Swaps in a minibinder against a RimI-like acetylase

The target was the ribosomal protein S18 acetylase RimI-like enzyme from Thermodesulfobacteriota.

Target sequence: MLDFTALTADNFYDFEKEILSSEEVFPENIRESSESCLATLQSAGGMGLVAFFQGRYVGNVLGFQPLGEVFTDLKLHDVYGENSVNLIYLSNIVTLPEFQHQGFGRQLLKAFVNAAENAGFQKVGGHFRCNGSLKNFKALGGQELASFDNWYDTGETYTYCDLALGDCRPA

Starting binder, 72 residues: MKNWEKVKAALKELRRSGLSIEDIAERLREIFKEFGVPRFYLLHFLKMFESGNMTEEYIEKMIDSIRRRMER

Predicted structure:
Amino acid sequence: MLDFTALTADNFYDFEKEILSSEEVFPENIRESSESCLATLQSAGGMGLVAFFQGRYVGNVLGFQPLGEVFTDLKLHDVYGENSVNLIYLSNIVTLPEFQHQGFGRQLLKAFVNAAENAGFQKVGGHFRCNGSLKNFKALGGQELASFDNWYDTGETYTYCDLALGDCRPA
Amino acid sequence: MKNWEKVKAALKELRRSGLSIEDIAERLREIFKEFGVPRFYLLHFLKMFESGNMTEEYIEKMIDSIRRRMER
Repeated sequence: MLDFTALTADNFYDFEKEILSSEEVFPENIRESSESCLATLQSAGGMGLVAFFQGRYVGNVLGFQPLGEVFTDLKLHDVYGENSVNLIYLSNIVTLPEFQHQGFGRQLLKAFVNAAENAGFQKVGGHFRCNGSLKNFKALGGQELASFDNWYDTGETYTYCDLALGDCRPA
Repeated sequence: MKNWEKVKAALKELRRSGLSIEDIAERLREIFKEFGVPRFYLLHFLKMFESGNMTEEYIEKMIDSIRRRMER
């Protein structure tokens, strides 16, 4: 049973310590800082969730609506061409190692997907390493659309996936 | 290469420039390449410029955060 709290620019500093401690699981050159988290939360469509289990921080998720030059820098034109897409981009999802393999990562992701659907987005998209987050995203109906080698100079290949929401789902 | 104050100054000048977001993005790429700032951080500056939320305080704090990581 996870408890979720909405994460916004207004309450970010209430959770700052926990969120920054979780970033140690990522490659150093893509680790988020307080300033990068705020950039996401202050962006169009910026949203996040923090998860707790019995009062203990479990993890968090962040996303935003990529527009303009951000859409271009994320290589989303490579995926969607010139088509208009009402997309929320899942920019960060983490579950602390001690809480992994208990279904919490999937619950956190599903909560974000539900929040995105309630906010009126047609798709959730993200770049994923070949890991548990990718597996969870695909289990919710996400589909792999493209691969990007050496994503942001990490030396790793990331897979872009999206998940159709609400009215965009096949009947 | 390690002149972080010059990076801050260039970004603050860019903030005041009145340029279109397309021109800001191109100038950001030039600044980051010139001073060797990792490309990942460019994305966050783009977000702040596009949202209209870029401030001198953000520039100061974000560049200081990048400096600390690169000095490890």

Every structure and binding outcome here was computed, and none was measured.

The first candidate swapped H to F at position 44, in the binder's third helix, where the histidine rested against the target's S36. The swap was expected to weaken the complex greatly, and the starting binder remained the working design. The variant could not be placed reliably on the target, so there were no new contacts to read. A larger ring with no hydrogen-bonding atoms may have been hard to accommodate in this version of the interface.

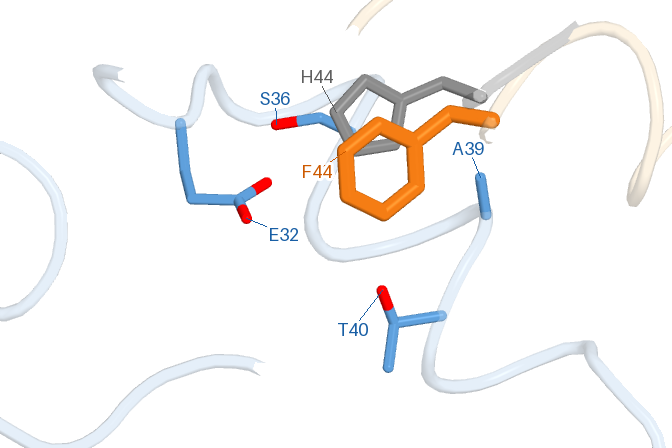
H to F at position 44, laid onto the earlier design's pose near target E32, S36, A39 and T40, with the old side chain gray, the new one orange and target residues blue. Throughout, dashed lines are the polar contacts of just the one model drawn; the text counts only contacts that most of the models share.

The second candidate swapped W to Y at position 4, in the first helix, where the tryptophan had no consistent contact with the target. This left predicted binding about where it was, and the swap was not kept. The tyrosine made no consistent contact either, which probably explained why exchanging one aromatic for another mattered so little.

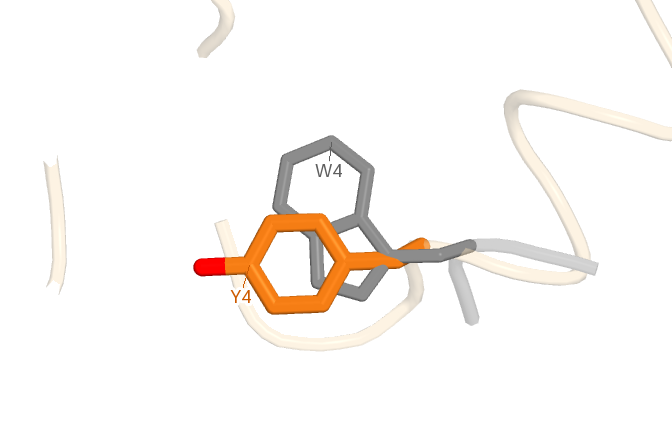
W to Y at position 4, with no target residue near enough to draw.

The third candidate swapped R to Q at position 72, the binder's C-terminal residue, which lay in a loop and had no lasting hold on the target. The variant was predicted to bind more strongly and became the working design. The glutamine only grazed the target's E28, too little contact to account for the gain.

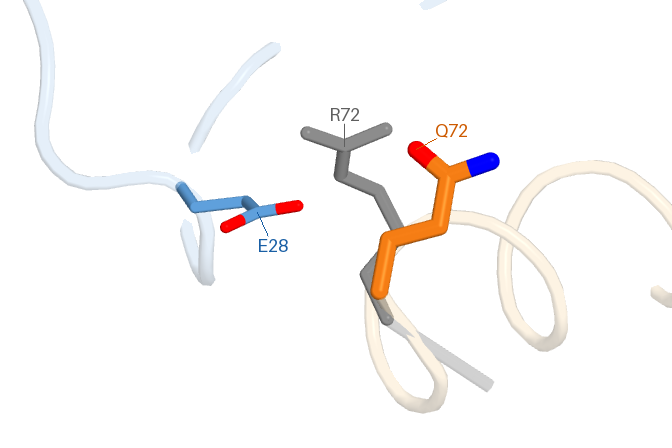
R to Q at position 72, with target E28.

The fourth candidate swapped H to R at position 44, again replacing the histidine that lay against the target's S36. The computed result was much weaker binding, and the histidine stayed. No trustworthy arrangement of the complex emerged. A long, charged side chain may have been a poor match for a helical surface made of small residues such as the target's S36 and A39.

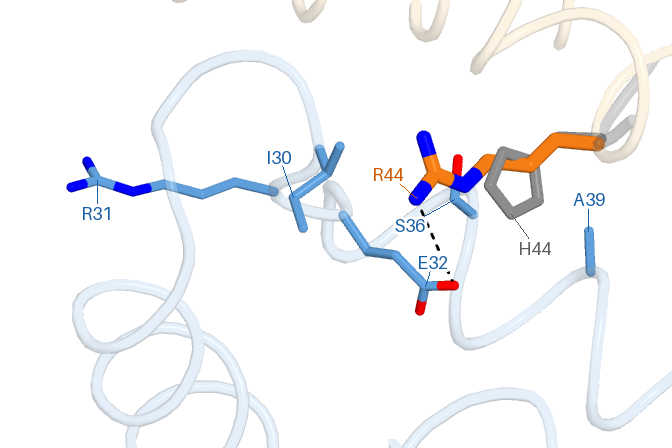
H to R at position 44, with target I30, R31, E32, S36 and A39.

The fifth candidate swapped R to K at position 69, in the fourth helix. The arginine lay against the target's R31, despite their shared charge, and donated a hydrogen bond to the backbone of E32. The predicted verdict was an impaired binder, and the swap was dropped. The lysine only brushed the target's E28 and R31. Elsewhere, the binder's K47 lost touch with target A39, and its Y58 lost a hydrogen bond to the backbone of target E35. Positive charge alone was apparently not enough, perhaps because lysine lacks arginine's reach and its flat group of hydrogen-bond donors.

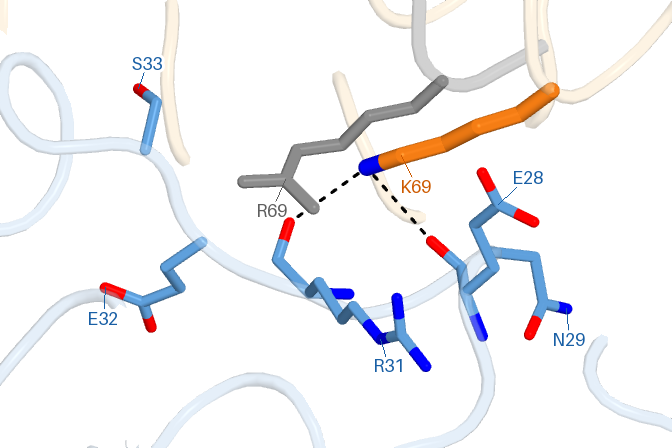
R to K at position 69, with target E28, N29, R31, E32 and S33.

The sixth candidate swapped L to F at position 42, in the third helix, where the leucine just reached the target's D73. Predicted affinity was essentially unchanged, so the leucine stayed. The phenylalanine sat more fully against D73. The binder's F40 also gained contact with target N29, its R69 bonded to the backbone of target R31, and its K47 traded target A39 for V70. The extra contact brought no clear benefit, possibly because a ring face offers little to a carboxylate.

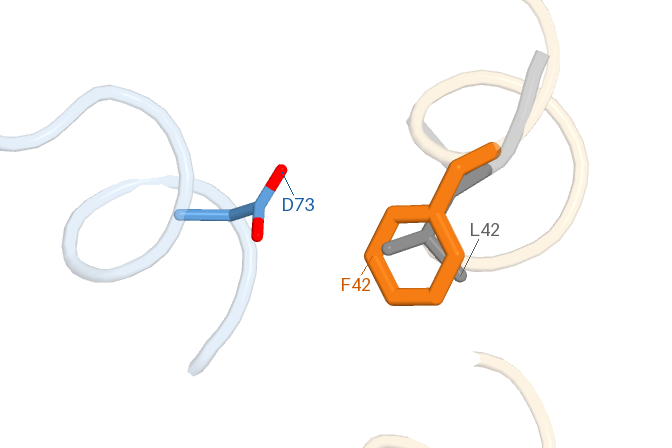
L to F at position 42, with target D73.

The seventh candidate swapped R to Y at position 69, replacing the arginine that leaned on the target's R31 and bonded to the backbone of E32. This was expected to weaken the complex severely, and it was not carried forward. The model gave no dependable placement for the variant. Taken with the lysine result, this suggested that the target's loop favored arginine's combination of length, charge and hydrogen bonding.

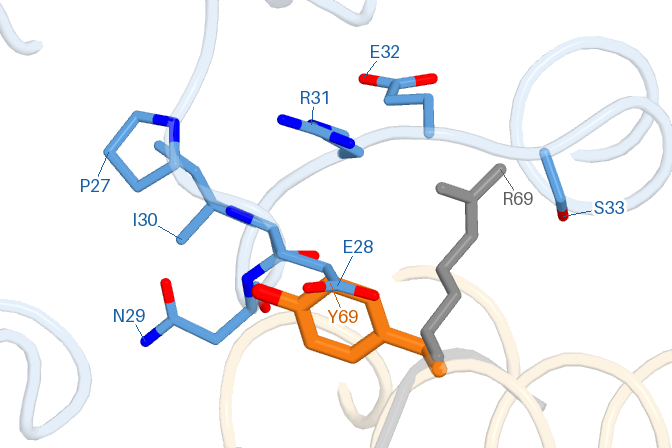
R to Y at position 69, laid onto the earlier design's pose beside target residues P27 through S33.

The eighth candidate combined R to N at position 29, F to Y at position 40 and Y to K at position 58. In the second helix, R29 formed salt bridges with the target's E69 and D73. In the third, F40 rested on target I30, and in the fourth, Y58 lay against target E35 and bonded to its backbone. Together the swaps cut predicted binding sharply, and none was kept. The complex was too uncertain to give contacts. Removing the salt bridges, adding a hydroxyl beside an isoleucine and losing the ring at 58 were all plausible costs, but they could not be separated.

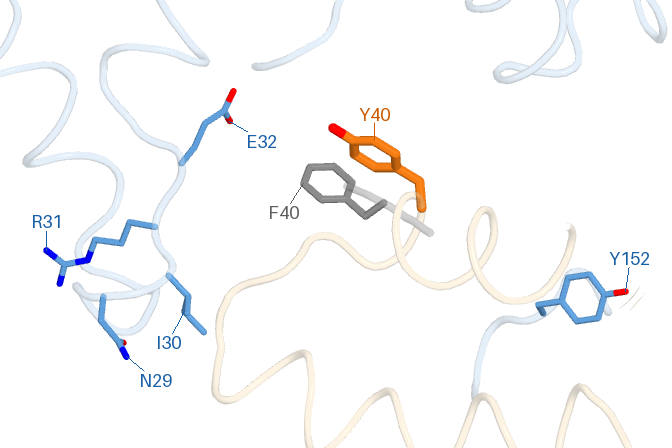
F to Y at position 40, with target N29, I30, R31, E32 and Y152.

The ninth candidate combined E to S at position 22, Y to R at position 41 and K to E at position 47. The binder's E22, in the second helix, sat near the like-charged target E69. In the third helix, Y41 skimmed the target's E28, N29 and R31, while K47 lay against target A39 and F64 and hydrogen-bonded to T40. The variant was predicted to bind far more weakly than the working design and was set aside. It found no reliable position on the target. A carboxylate facing the nonpolar A39 and F64 could have been costly, as could an arginine near target R31, though neither swap was tested alone.

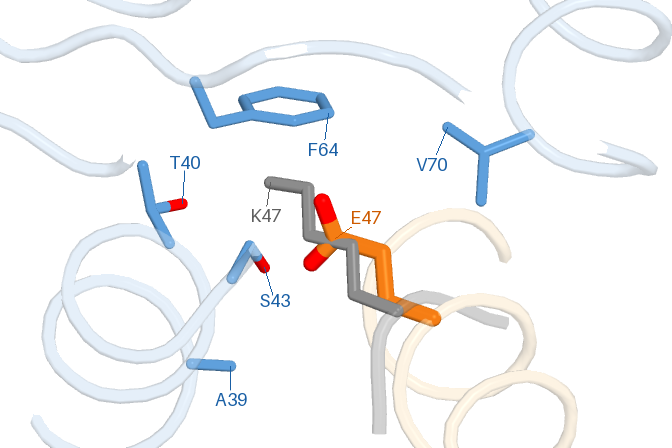
K to E at position 47, with target A39, T40, S43, F64 and V70.

The tenth candidate swapped K to V at position 47, removing the lysine that touched the target's A39 and F64 and bonded to T40. Modelled binding came out about the same, and the swap was not adopted. The valine met target F64 and V70. Elsewhere, the binder's Y41 gained a hydrogen bond to the backbone of target R31, its H44 reached target A39, and its M62 reached target S36. The lysine's charge and hydrogen bond thus seemed dispensable, with nonpolar contact perhaps making up for them.

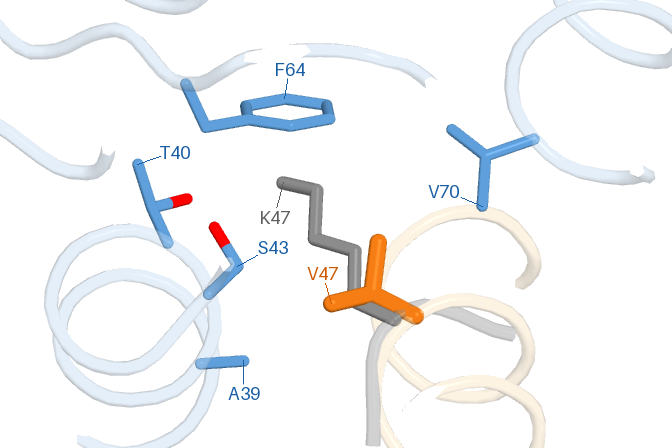
K to V at position 47, with target A39, T40, S43, F64 and V70.

The eleventh candidate combined E to G at position 22, E to R at position 50 and R to F at position 69. The binder's E22 lay near target E69. Its E50, in the third helix, rested against target G68 and E69 and bonded to the backbone of E69 and V70, while its R69 engaged target R31 and E32. The prediction was a badly impaired binder, and all three swaps were discarded. No credible complex was obtained. The loss of R69 fitted the earlier results there, but arginine at 50 could not accept backbone hydrogen bonds as glutamate can, and glycine may have loosened the second helix.

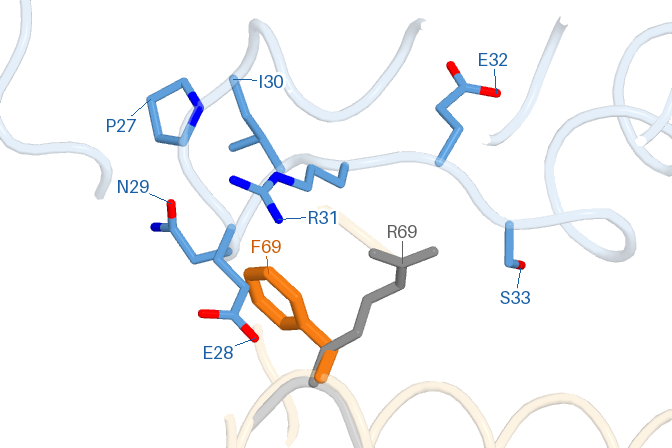
R to F at position 69, laid onto the earlier design's pose beside target residues P27 through S33.

The twelfth candidate swapped M to W at position 62, in the fourth helix, where the methionine lay against the target's E35. Predicted affinity was greatly reduced, and the methionine stayed. The variant could not be positioned with any certainty. A rigid indole was probably too bulky for a space that a slim, flexible side chain had occupied.

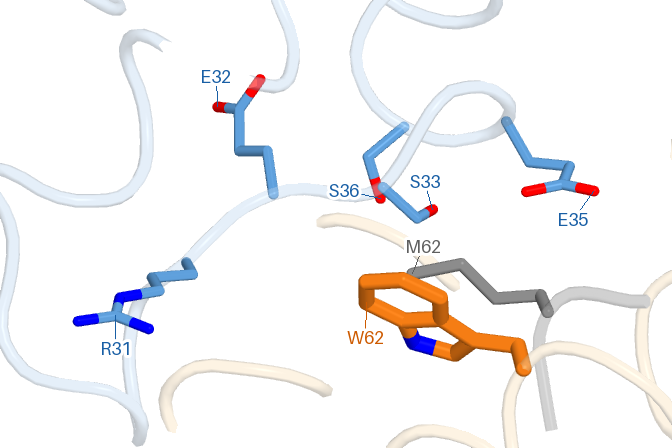
M to W at position 62, with target R31, E32, S33, E35 and S36.

The thirteenth candidate combined L to E at position 46, K to L at position 47 and M to N at position 62. The binder's L46, in the third helix, rested on target E69 and D73. Its K47 touched target A39, F64 and T40, and its M62 touched target E35. The set was expected to weaken the complex and was not kept. The new E46 sat close to the like-charged target D73, L47 met target F64 and V70, and N62 hydrogen-bonded to target S33. The binder's E50 also lost contact with target G68. Repulsion at D73 was a plausible cause, although this candidate could not apportion the loss.

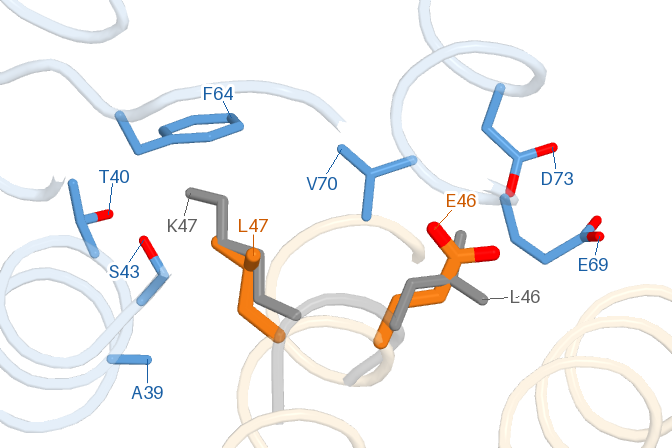
K to L at position 47 and L to E at position 46, with target A39, T40, S43, F64, E69, V70 and D73.

The fourteenth candidate swapped only K to L at position 47, replacing the lysine beside the target's A39, F64 and T40. This strengthened predicted binding by a wide margin, and the variant became the working design. The leucine contacted target A39, F64 and V70. The binder's L43 also gained target F64, its F40 gained target E32, and its Y41 bonded to the backbone of target R31. Leucine probably filled this nonpolar patch better than the shorter valine, without the cost of burying a charge. The previous candidate's loss therefore pointed to the swap at 46, the swap at 62, or both.

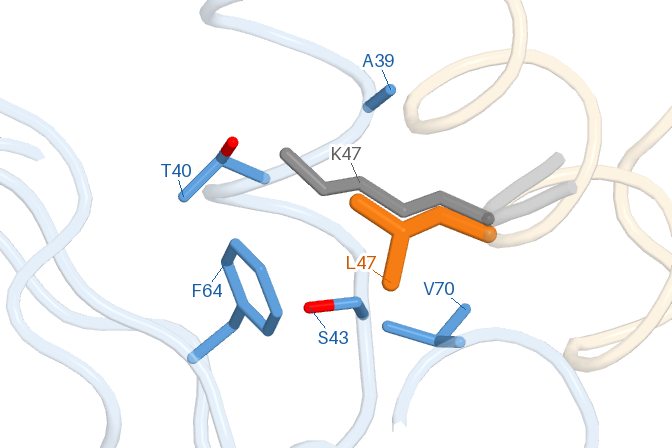
K to L at position 47, with target A39, T40, S43, F64 and V70.

The fifteenth candidate combined H to F at position 44, Y to F at position 58 and S to F at position 65. By then the binder's H44 lay against target S36 and A39 and hydrogen-bonded to S36. In the fourth helix, Y58 rested on target E35 and bonded to its backbone, while S65 lightly touched target S33 and E35. The variant was predicted to bind more strongly, and all three swaps entered the working design.

The new F44 covered target E32, S36 and A39, F58 lay on target E35 and A39, and F65 spread over target R31, E32 and S33. The binder's R69 exchanged its backbone bond to target E32 for a salt bridge with E28, and its L47 lost target A39. Broader coverage by the rings may have outweighed the lost hydrogen bonds, but no single swap could be credited. F44 had fared very poorly in the starting binder, so its effect apparently depended on its surroundings, which now included L47 and the other new rings.

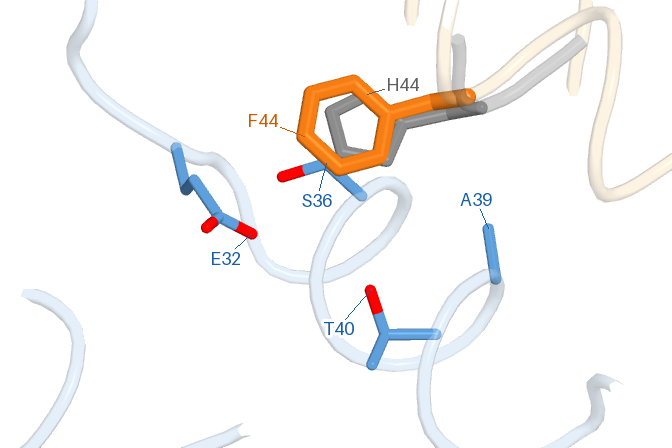
H to F at position 44, with target E32, S36, A39 and T40.

The sixteenth candidate swapped E to D at position 60, a fourth-helix residue with no regular target contact. Computed binding was practically unaltered, and the glutamate stayed. The aspartate also made no regular contact, so shortening the side chain while keeping its charge probably changed little that the target encountered.

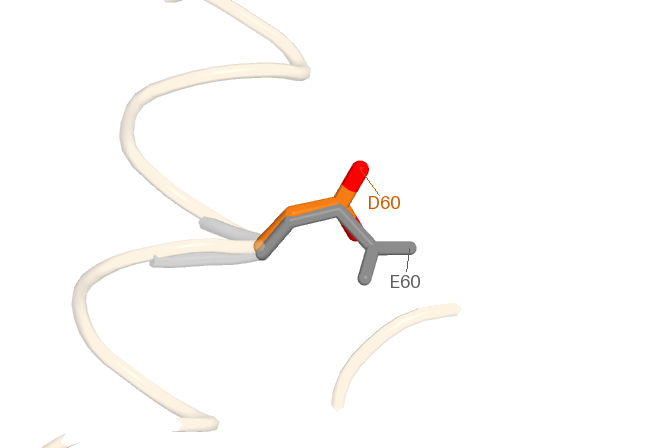
E to D at position 60, with no target residue near enough to draw.

The best design overall was the fifteenth candidate, which was predicted to bind far better than the start and had a confidently modelled interface. It carried H to F at position 44, K to L at position 47, Y to F at position 58, S to F at position 65 and R to Q at position 72.

Final sequence: MKNWEKVKAALKELRRSGLSIEDIAERLREIFKEFGVPRFYLLFFLLMFESGNMTEEFIEKMIDFIRRRMEQ

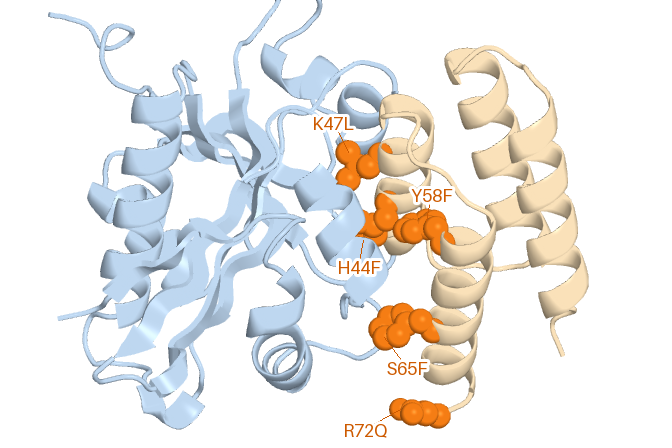
The whole final complex, with the target pale blue, the binder pale orange and the side chains that differ from the start as orange spheres.

For this target, the predictions favored a nonpolar center on the binder's third helix. The clearest preference was for leucine at 47 against target F64 and V70, with the binder's L43 alongside on target F64 and L74. Phenylalanines at 44, 58 and 65 were favored as a set, covering the target's surface from R31 to A39. Position 62 appeared to suit a flexible methionine, and position 69 favored arginine beside target E28 and R31. The binder's R29 and R39 paired with target E69 and D73, its E50 bonded to the backbone of target E69 and V70, and its F40 rested on target I30, E32 and Y152. These contacts looked worth preserving, although none was tested by a single swap.

The predictions argued against arginine at 44, tryptophan at 62, replacing the arginine at 69, and introducing phenylalanine at 44 on its own into the starting binder. On the weaker evidence of combined swaps, they also disfavored acidic residues at 46 and 47. Conservative swaps at 4, 42 and 60 offered no predicted gain.